Substitutions in a nanobody against a glutaredoxin-like protein

The target is a vertebrate glutaredoxin-like protein: TTFSPSDLKNFLIYTLTLFLSNFNICFNKPCPLCDEAKEVLEPYKKRFILQEVDITLPENSGWYDKYKYDIPVFHFNGKFLMKHRVDIQKFEDRLRKLELQSEGSQ

The starting nanobody, numbered sequentially, is: EVQLQASGGGLVQAGGSLRLSCAASGSISKINEWAWYRQSPGKERELVAKSRAGITTYADSVKGRFTISNDAAKNTVDLQMNSLKPEDTAVYYCNAIALVITPEYQGFIDVWGQGTQVTVSS

Backbone model:
């Protein structure tokens, strides 16, 4: 017996969703560089969860104090990765590392 | 370039009132934070009032007498100073944390105005 295409897709989606990493954009509006980053990362959008963090909101004051002079700042799972513009190689390297960690824990 | 221009200083008798105003000009996307500082001769510059995210903060020595307010549409901040005392005599500086977006830079910068003298006579 073989899995139907729908069954296999659902299993893979469920597994990937449980382990998808959060890519955090720390910003304030307007943010042309954030828009640029999202365009560059469009091919990867199914491989991570986008979380936009407006650092000027009261609940984000720690981020504001730390990063206000350097926005946007990009993190994966809360760990700093880069700032201002996306370096695709650095993004891919970190994404692959995180994906391998998820597969290894299965 | 972003510039701050303060006005409204001068000589006033103790017990009187004065309203300082500060206007920002230049390439500004938004101002996130306004502050007024003051400096008397021989002393360090001190925070008088700050406005950030709708929350205001005042130095203990001016609470209840001074009120900071801003107009986002005009990119201005005011300091209403009531019940003035000789101890309030100082050079007052406005300060802003402003978002600047250019082809070369995106981020908040710290901008200072030229001081305006406030003298309170007894």
């Amino acid at each position: 017996t073989t899995f139907s295409p729908s069954d296999l897709k659902n299993f893979l989606i469920y597994t990937l969703t449980l382990f998808l990493s959060n890519f955090n954009i720390c910003f304030n509006k307007p943010c042309p560089l954030c828009d640029e980053a999202k365009e560059v990362l469009e091919p990867y959008k199914k491989r991570f969860i986008l979380q936009e963090v407006d650092i000027t909101l009261p609940e984000n004051s720690g981020w504001y104090d730390k990063y206000k002079y350097d926005i946007p700042v990009f993190h994966f799972n809360g760990k700093f990765l880069m700032k201002h513009r996306v370096d695709i190689q650095k993004f891919e390297d970190r994404l692959r590392k995180l994906e391998l960690q998820s597969e290894g824990s299965q | 370039e972003v510039q701050l221009q303060a006005s409204g200083g001068g000589l006033v008798q103790a017990g009187g009132s004065l309203r300082l105003s500060c206007a920002a000009s230049g390439s500004i996307s938004k101002i996130n934070e306004w502050a007024w500082y003051r400096q008397s001769p021989g002393k360090e510059r001190e925070l008088v009032a700050k406005s950030r995210a709708g929350i205001t903060t005042y130095a203990d020595s001016v609470k209840g007498r001074f009120t900071i307010s801003n107009d986002a549409a005009k990119n201005t901040v005011d300091l209403q100073m009531n019940s003035l005392k000789p101890e309030d005599t100082a050079v007052y500086y406005c300060n802003a944390i402003a978002l600047v977006i250019t082809p070369e830079y995106q981020g908040f910068i710290d901008v200072w105005g030229q001081g305006t003298q406030v003298t309170v006579s007894s």

All structures and effects described here come from computation rather than experiment.

The first variant, N32D/I97L/Y105F/Q106T, scores below the starting design, which remains the template. It yields no reliable binding pose. In the template, binder N32 in CDR1 hydrogen-bonds to target Y64, while Y105 and Q106 in CDR3 hydrogen-bond to the backbone of target Y69 and L33. Disturbing these bonds together may be the cause.

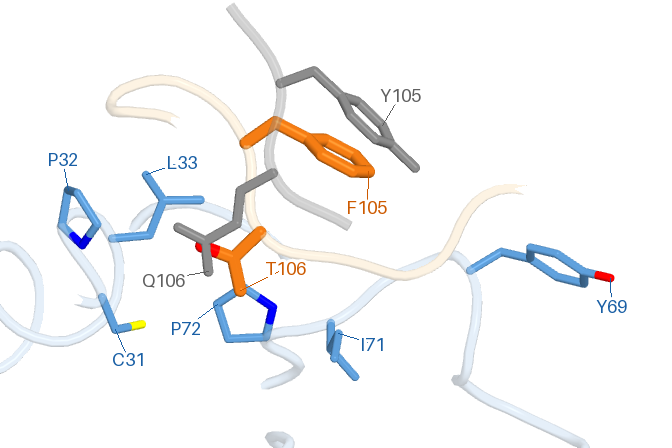
Q106T and Y105F near target C31, L33 and Y69, with old side chains gray, new ones orange and target residues blue. Each close-up shows one of several predicted models, with close polar atoms joined by dashes; the description keeps to bonds found in a majority of the models.

With I97T/Q106L, predicted affinity rises sharply, and this variant becomes the template. The pose shifts. Where glutamine bonded to the backbone of target L33, leucine packs against target C31, I71 and P72 and pairs its own backbone with that of I71. Binder position 97 only grazes the target before and after, so a nonpolar side chain meeting a nonpolar patch at 106 is the likelier explanation, although neither substitution is tested alone.

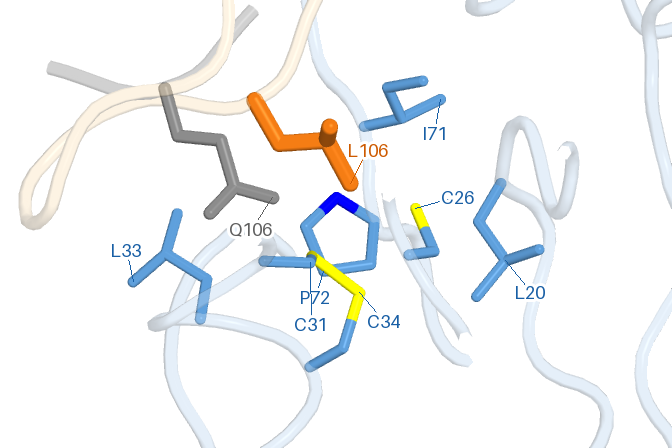
Q106L among target C31, L33, I71 and P72.

R52W/F108Q is computed to be highly unfavorable, and no dependable complex emerges. Tryptophan cannot reproduce the salt bridge from binder R52, in CDR2, to target D65. Glutamine removes the CDR3 ring that lies against target S21, T56, Y64 and K68. Either loss could be responsible.

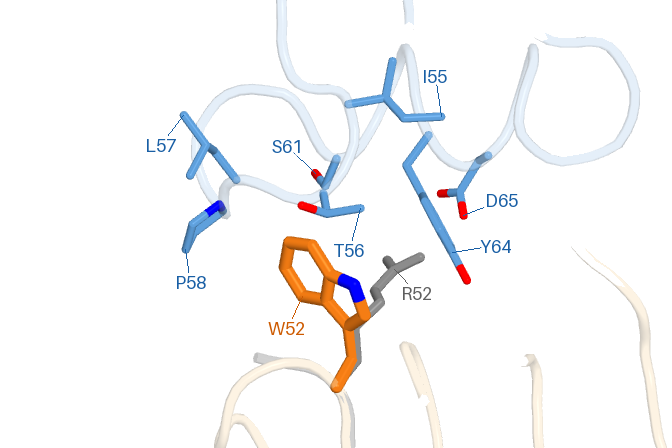
R52W, overlaid on the template's pose, near target S61, Y64 and D65.

S29F/A53M/T97F scores far below the template, and its placement is uncertain. Binder S29 has no stable contact, A53 rests on target P58, and T97 brushes target Y64 and K68. All three replacements are much bulkier, so crowding is plausible.

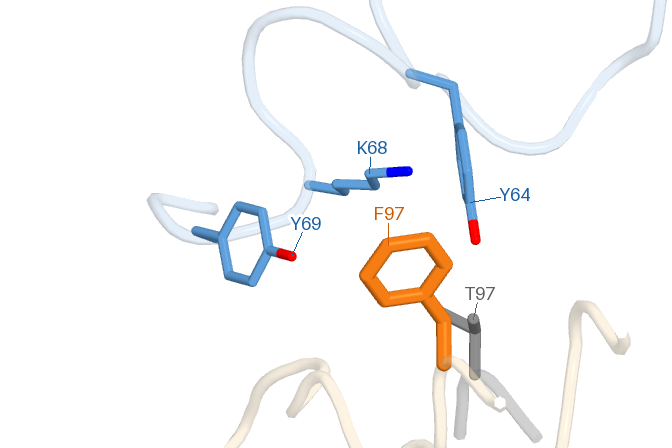
T97F beside target Y64, K68 and Y69.

Predicted affinity falls steeply for E104M/Y105L/D110L, which has no credible pose. In the template, binder Y105 and D110 both hydrogen-bond to target Y69, and E104 lies at the fringe of target L33 and R85. Nonpolar replacements cannot make those side-chain bonds, suggesting that this part of CDR3 needs some polarity.

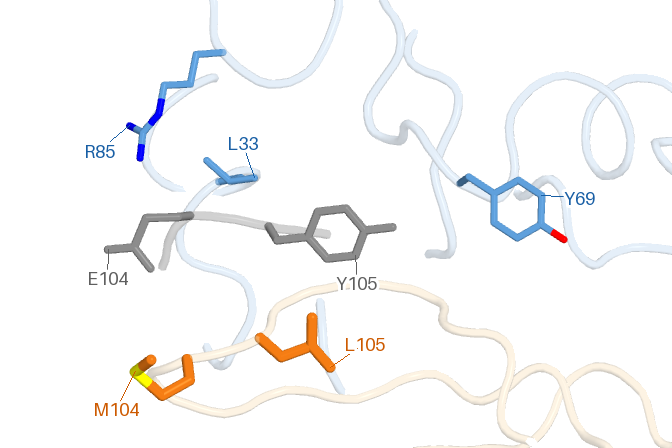
Y105L and E104M, overlaid on the template's pose, near target L33, Y69 and R85.

R52K/Y105D/F108D is predicted to be severely damaging and cannot be placed with confidence. Lysine keeps the charge that binder R52 offers target D65, but shortens its reach. The aspartates replace two aromatic rings, and burying a charge where binder F108 meets target T56 and Y64 is probably costly.

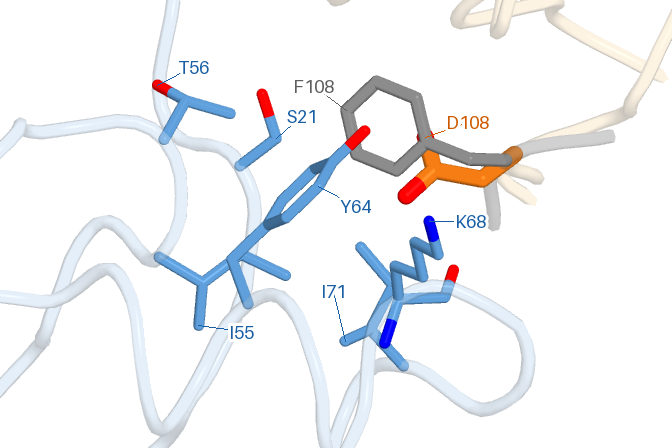
F108D, overlaid on the template's pose, among target T56, Y64, K68 and I71.

T97A/P103R/Y105R/L106Q is computed to be unfavorable, so the template stands. Binder A97 remains peripheral, R103 keeps a backbone bond to target R85, and R105 retains the bond to target Y69 while adding contact with H84. Q106 bonds to the backbone of target N28 and P30 but loses the packing on P72. The extra hydrogen bonds may not repay the loss of leucine, and R103 may also suffer from the like charge of target R85.

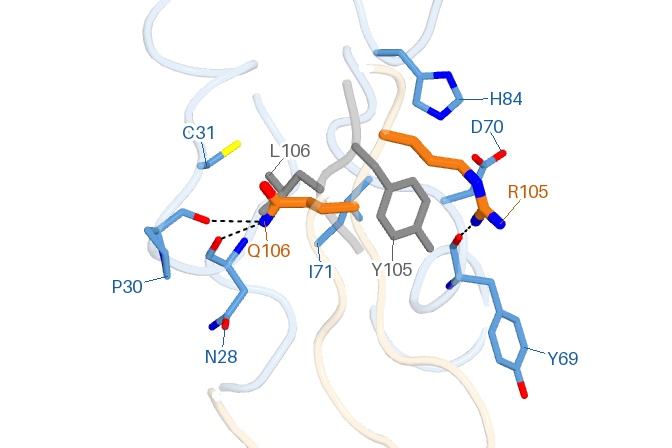
L106Q and Y105R near target P30, C31, Y69, I71 and H84.

T97I/Y105D/L106H scores far lower than the template, without a trustworthy pose. Isoleucine merely restores the binder's starting residue. More likely culprits are histidine, a polar ring where leucine met target C31, I71 and P72, and aspartate, which cannot donate a hydrogen bond to the backbone of target Y69.

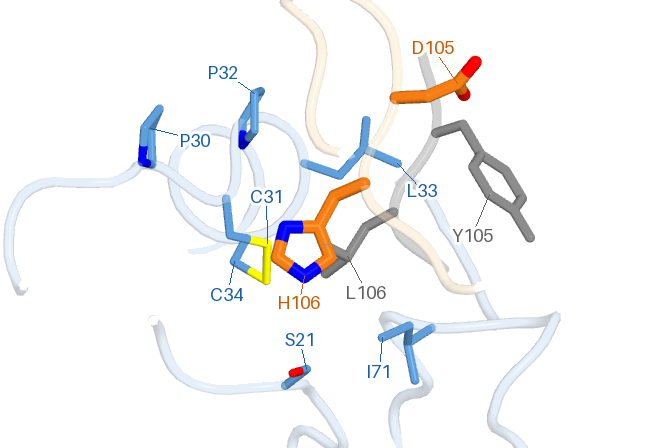
L106H and Y105D, with target C31, P32, L33 and I71.

For I101M/G107E/F108Y/D110L, predicted affinity drops heavily and the pose is unresolved. Binder I101 and G107 make only glancing contacts, but glutamate adds bulk and charge beside F108, whose packed ring also acquires a hydroxyl. Leucine forfeits the bond from binder D110 to target Y69. These effects cannot be separated.

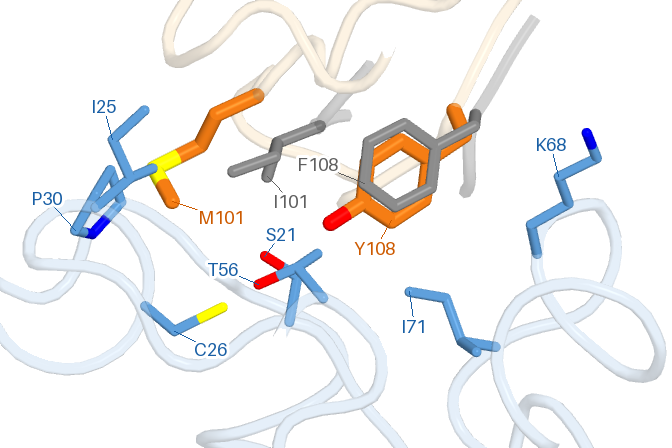
F108Y and I101M, overlaid on the template's pose, near target P30, T56, K68 and I71.

S29E/T97A/L106V scores below the template and is set aside. Binder E29 gains a salt bridge to target K29, and A97 barely reaches the target. V106 keeps the backbone pairing with target I71 but packs on L33 instead of P72, while binder E33 loses its packing on target Y64. Valine may be too short to fill the patch as leucine does.

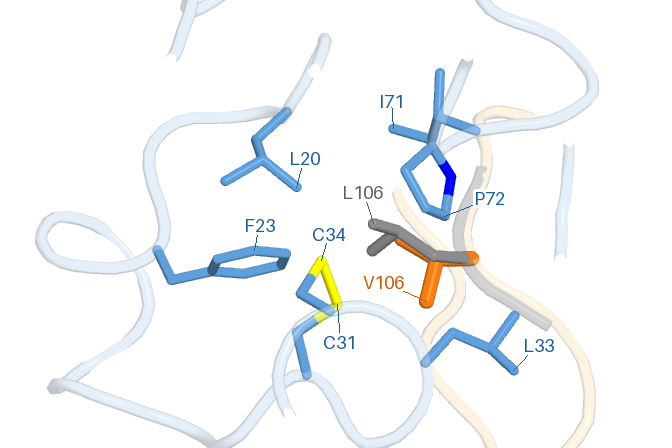
L106V among target C31, L33, I71 and P72.

T97A/P103V/E104D/Y105R is predicted to be advantageous and becomes the template. Binder V103 adds packing on target P32 while keeping the backbone bond to R85. D104 replaces a marginal contact with a salt bridge to target R85 and a backbone bond with H84, and R105 still bonds to the backbone of target Y69. T97A and Y105R both appeared earlier in lower-scoring variants, which suggests that the accompanying substitutions, or keeping L106, make the difference.

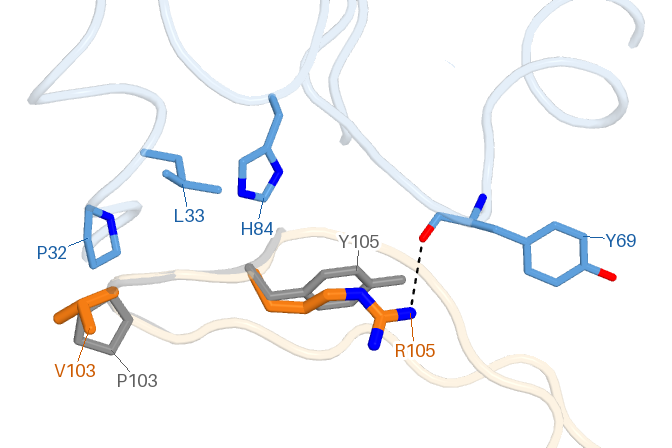
P103V and Y105R near target P32, L33, Y69 and H84.

A53G/G107S/I109P is computed to be favorable and is carried forward as the template. Binder G53 eases away from target P58, S107 packs on target Y69, and P109 just reaches that ring. Elsewhere, binder R52 gains a bond to the backbone of target S61, and R105 forms a salt bridge with target D70 and packs on H84. Some contacts are lost, including binder V103 with target P32 and the bond from binder D110 to target Y69. Proline may stiffen CDR3 in a useful shape, but its share is not isolated.

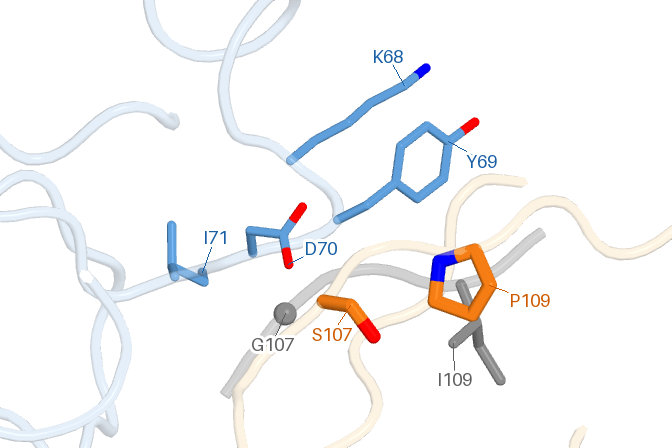
G107S and I109P beside target K68, Y69, D70 and I71.

N32L/D104G/F108I is predicted to be very damaging, leaving no convincing pose. Binder N32 and F108 both lie against target T56 and Y64, so this patch is altered from two sides. Isoleucine is nonpolar but lacks the flat ring, which may matter here. Binder D104 is by now a marginal contact, though glycine could loosen the loop.

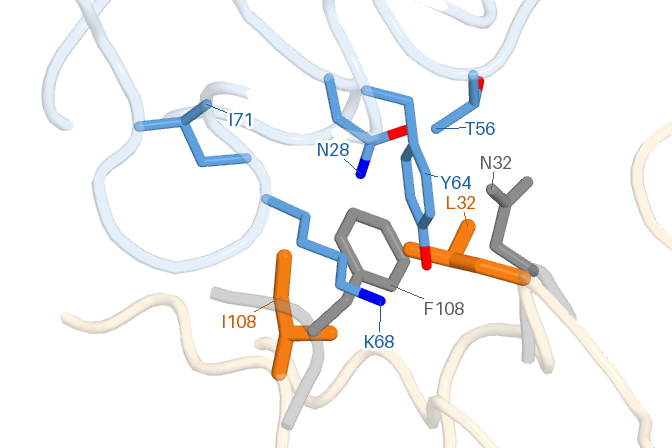
F108I and N32L, overlaid on the template's pose, near target T56, Y64 and I71.

L99G/D104E/R105W scores far beneath the template, and its binding mode is undetermined. Tryptophan cannot keep the salt bridge between binder R105 and target D70. Binder L99 has no lasting target contact and D104 only slight ones, so any cost at those positions is not apparent from the interface.

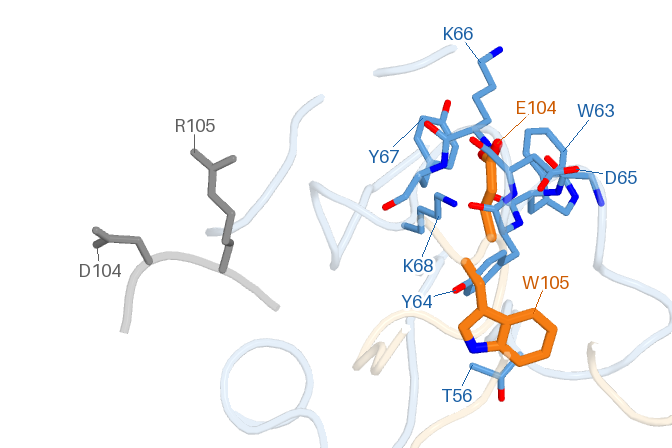
R105W and D104E, overlaid on the template's pose, with target Y64, D65 and K68.

K30N/S107Y brings a large fall in predicted affinity. The pose shifts: binder K30 packed on and hydrogen-bonded to target T56, whereas N30 lies against target F23 and F27. Binder Y107 still meets target Y69, but F108 loses its contact with target I71. The shorter residue at 30, the larger one at 107, or both may displace the nanobody.

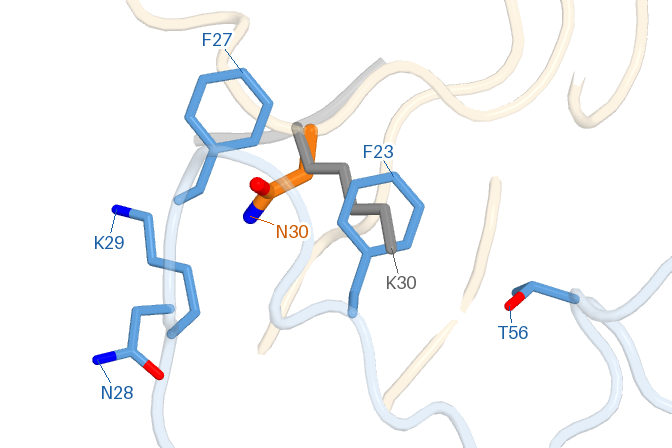
K30N, with target F23, F27 and T56.

G53F/I55A/A97G/I101Y is computed to be strongly unfavorable and gives no reliable complex. Binder G53 and I55 skim target P58, A97 skims target Y64, and I101 packs on target P32. Large rings at 53 and 101 might not fit, but the contacts do not single out a cause.

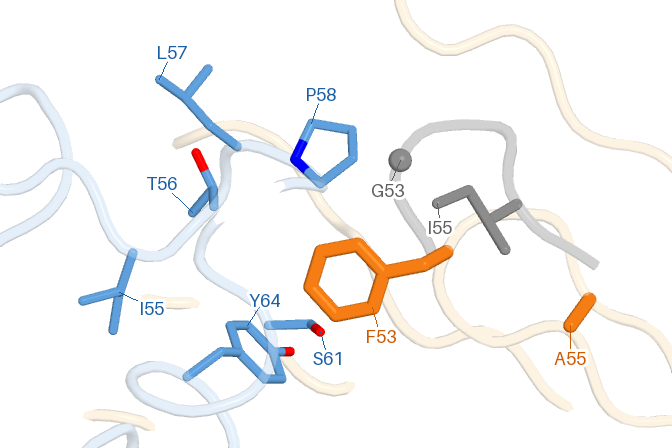
G53F and I55A, overlaid on the template's pose, near target T56, L57 and P58.

The best design is the template reached with A53G/G107S/I109P. It scores far above the start and has a confidently predicted interface. Altogether it carries A53G/I97A/P103V/E104D/Y105R/Q106L/G107S/I109P: EVQLQASGGGLVQAGGSLRLSCAASGSISKINEWAWYRQSPGKERELVAKSRGGITTYADSVKGRFTISNDAAKNTVDLQMNSLKPEDTAVYYCNAAALVITVDRLSFPDVWGQGTQVTVSS

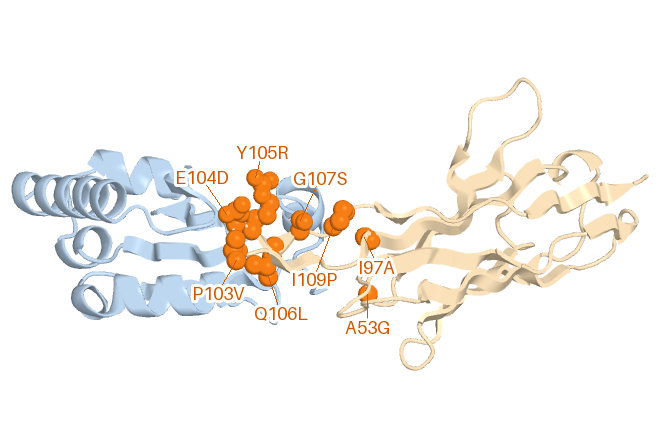
The final complex, with the target pale blue, the binder pale orange and side chains that differ from the start as orange spheres.

Against this target, the predictions favor two nonpolar anchors in CDR3. Leucine at binder position 106 covers target C31, P32, L33 and I71, and phenylalanine at 108 covers target T56, Y64 and I71. Their backbones pair with those of target I71 and K68, respectively.

Around these anchors, the predictions favor arginines at binder positions 52 and 105, facing target D65 and D70. In CDR1, binder K30, N32 and E33 supply packing and hydrogen bonds at target T56 and Y64. Binder I101 rests on target P32, the backbone of V103 bonds to target R85, and a small serine at 107 meets target Y69.

The changes to avoid, on the same predictions, are polar or shorter residues at 106, replacement of F108 or R52, loss of a hydrogen-bond donor at 105, and bulky residues at 53 or 107. Because every variant combines substitutions, these preferences are inferences from the overall pattern.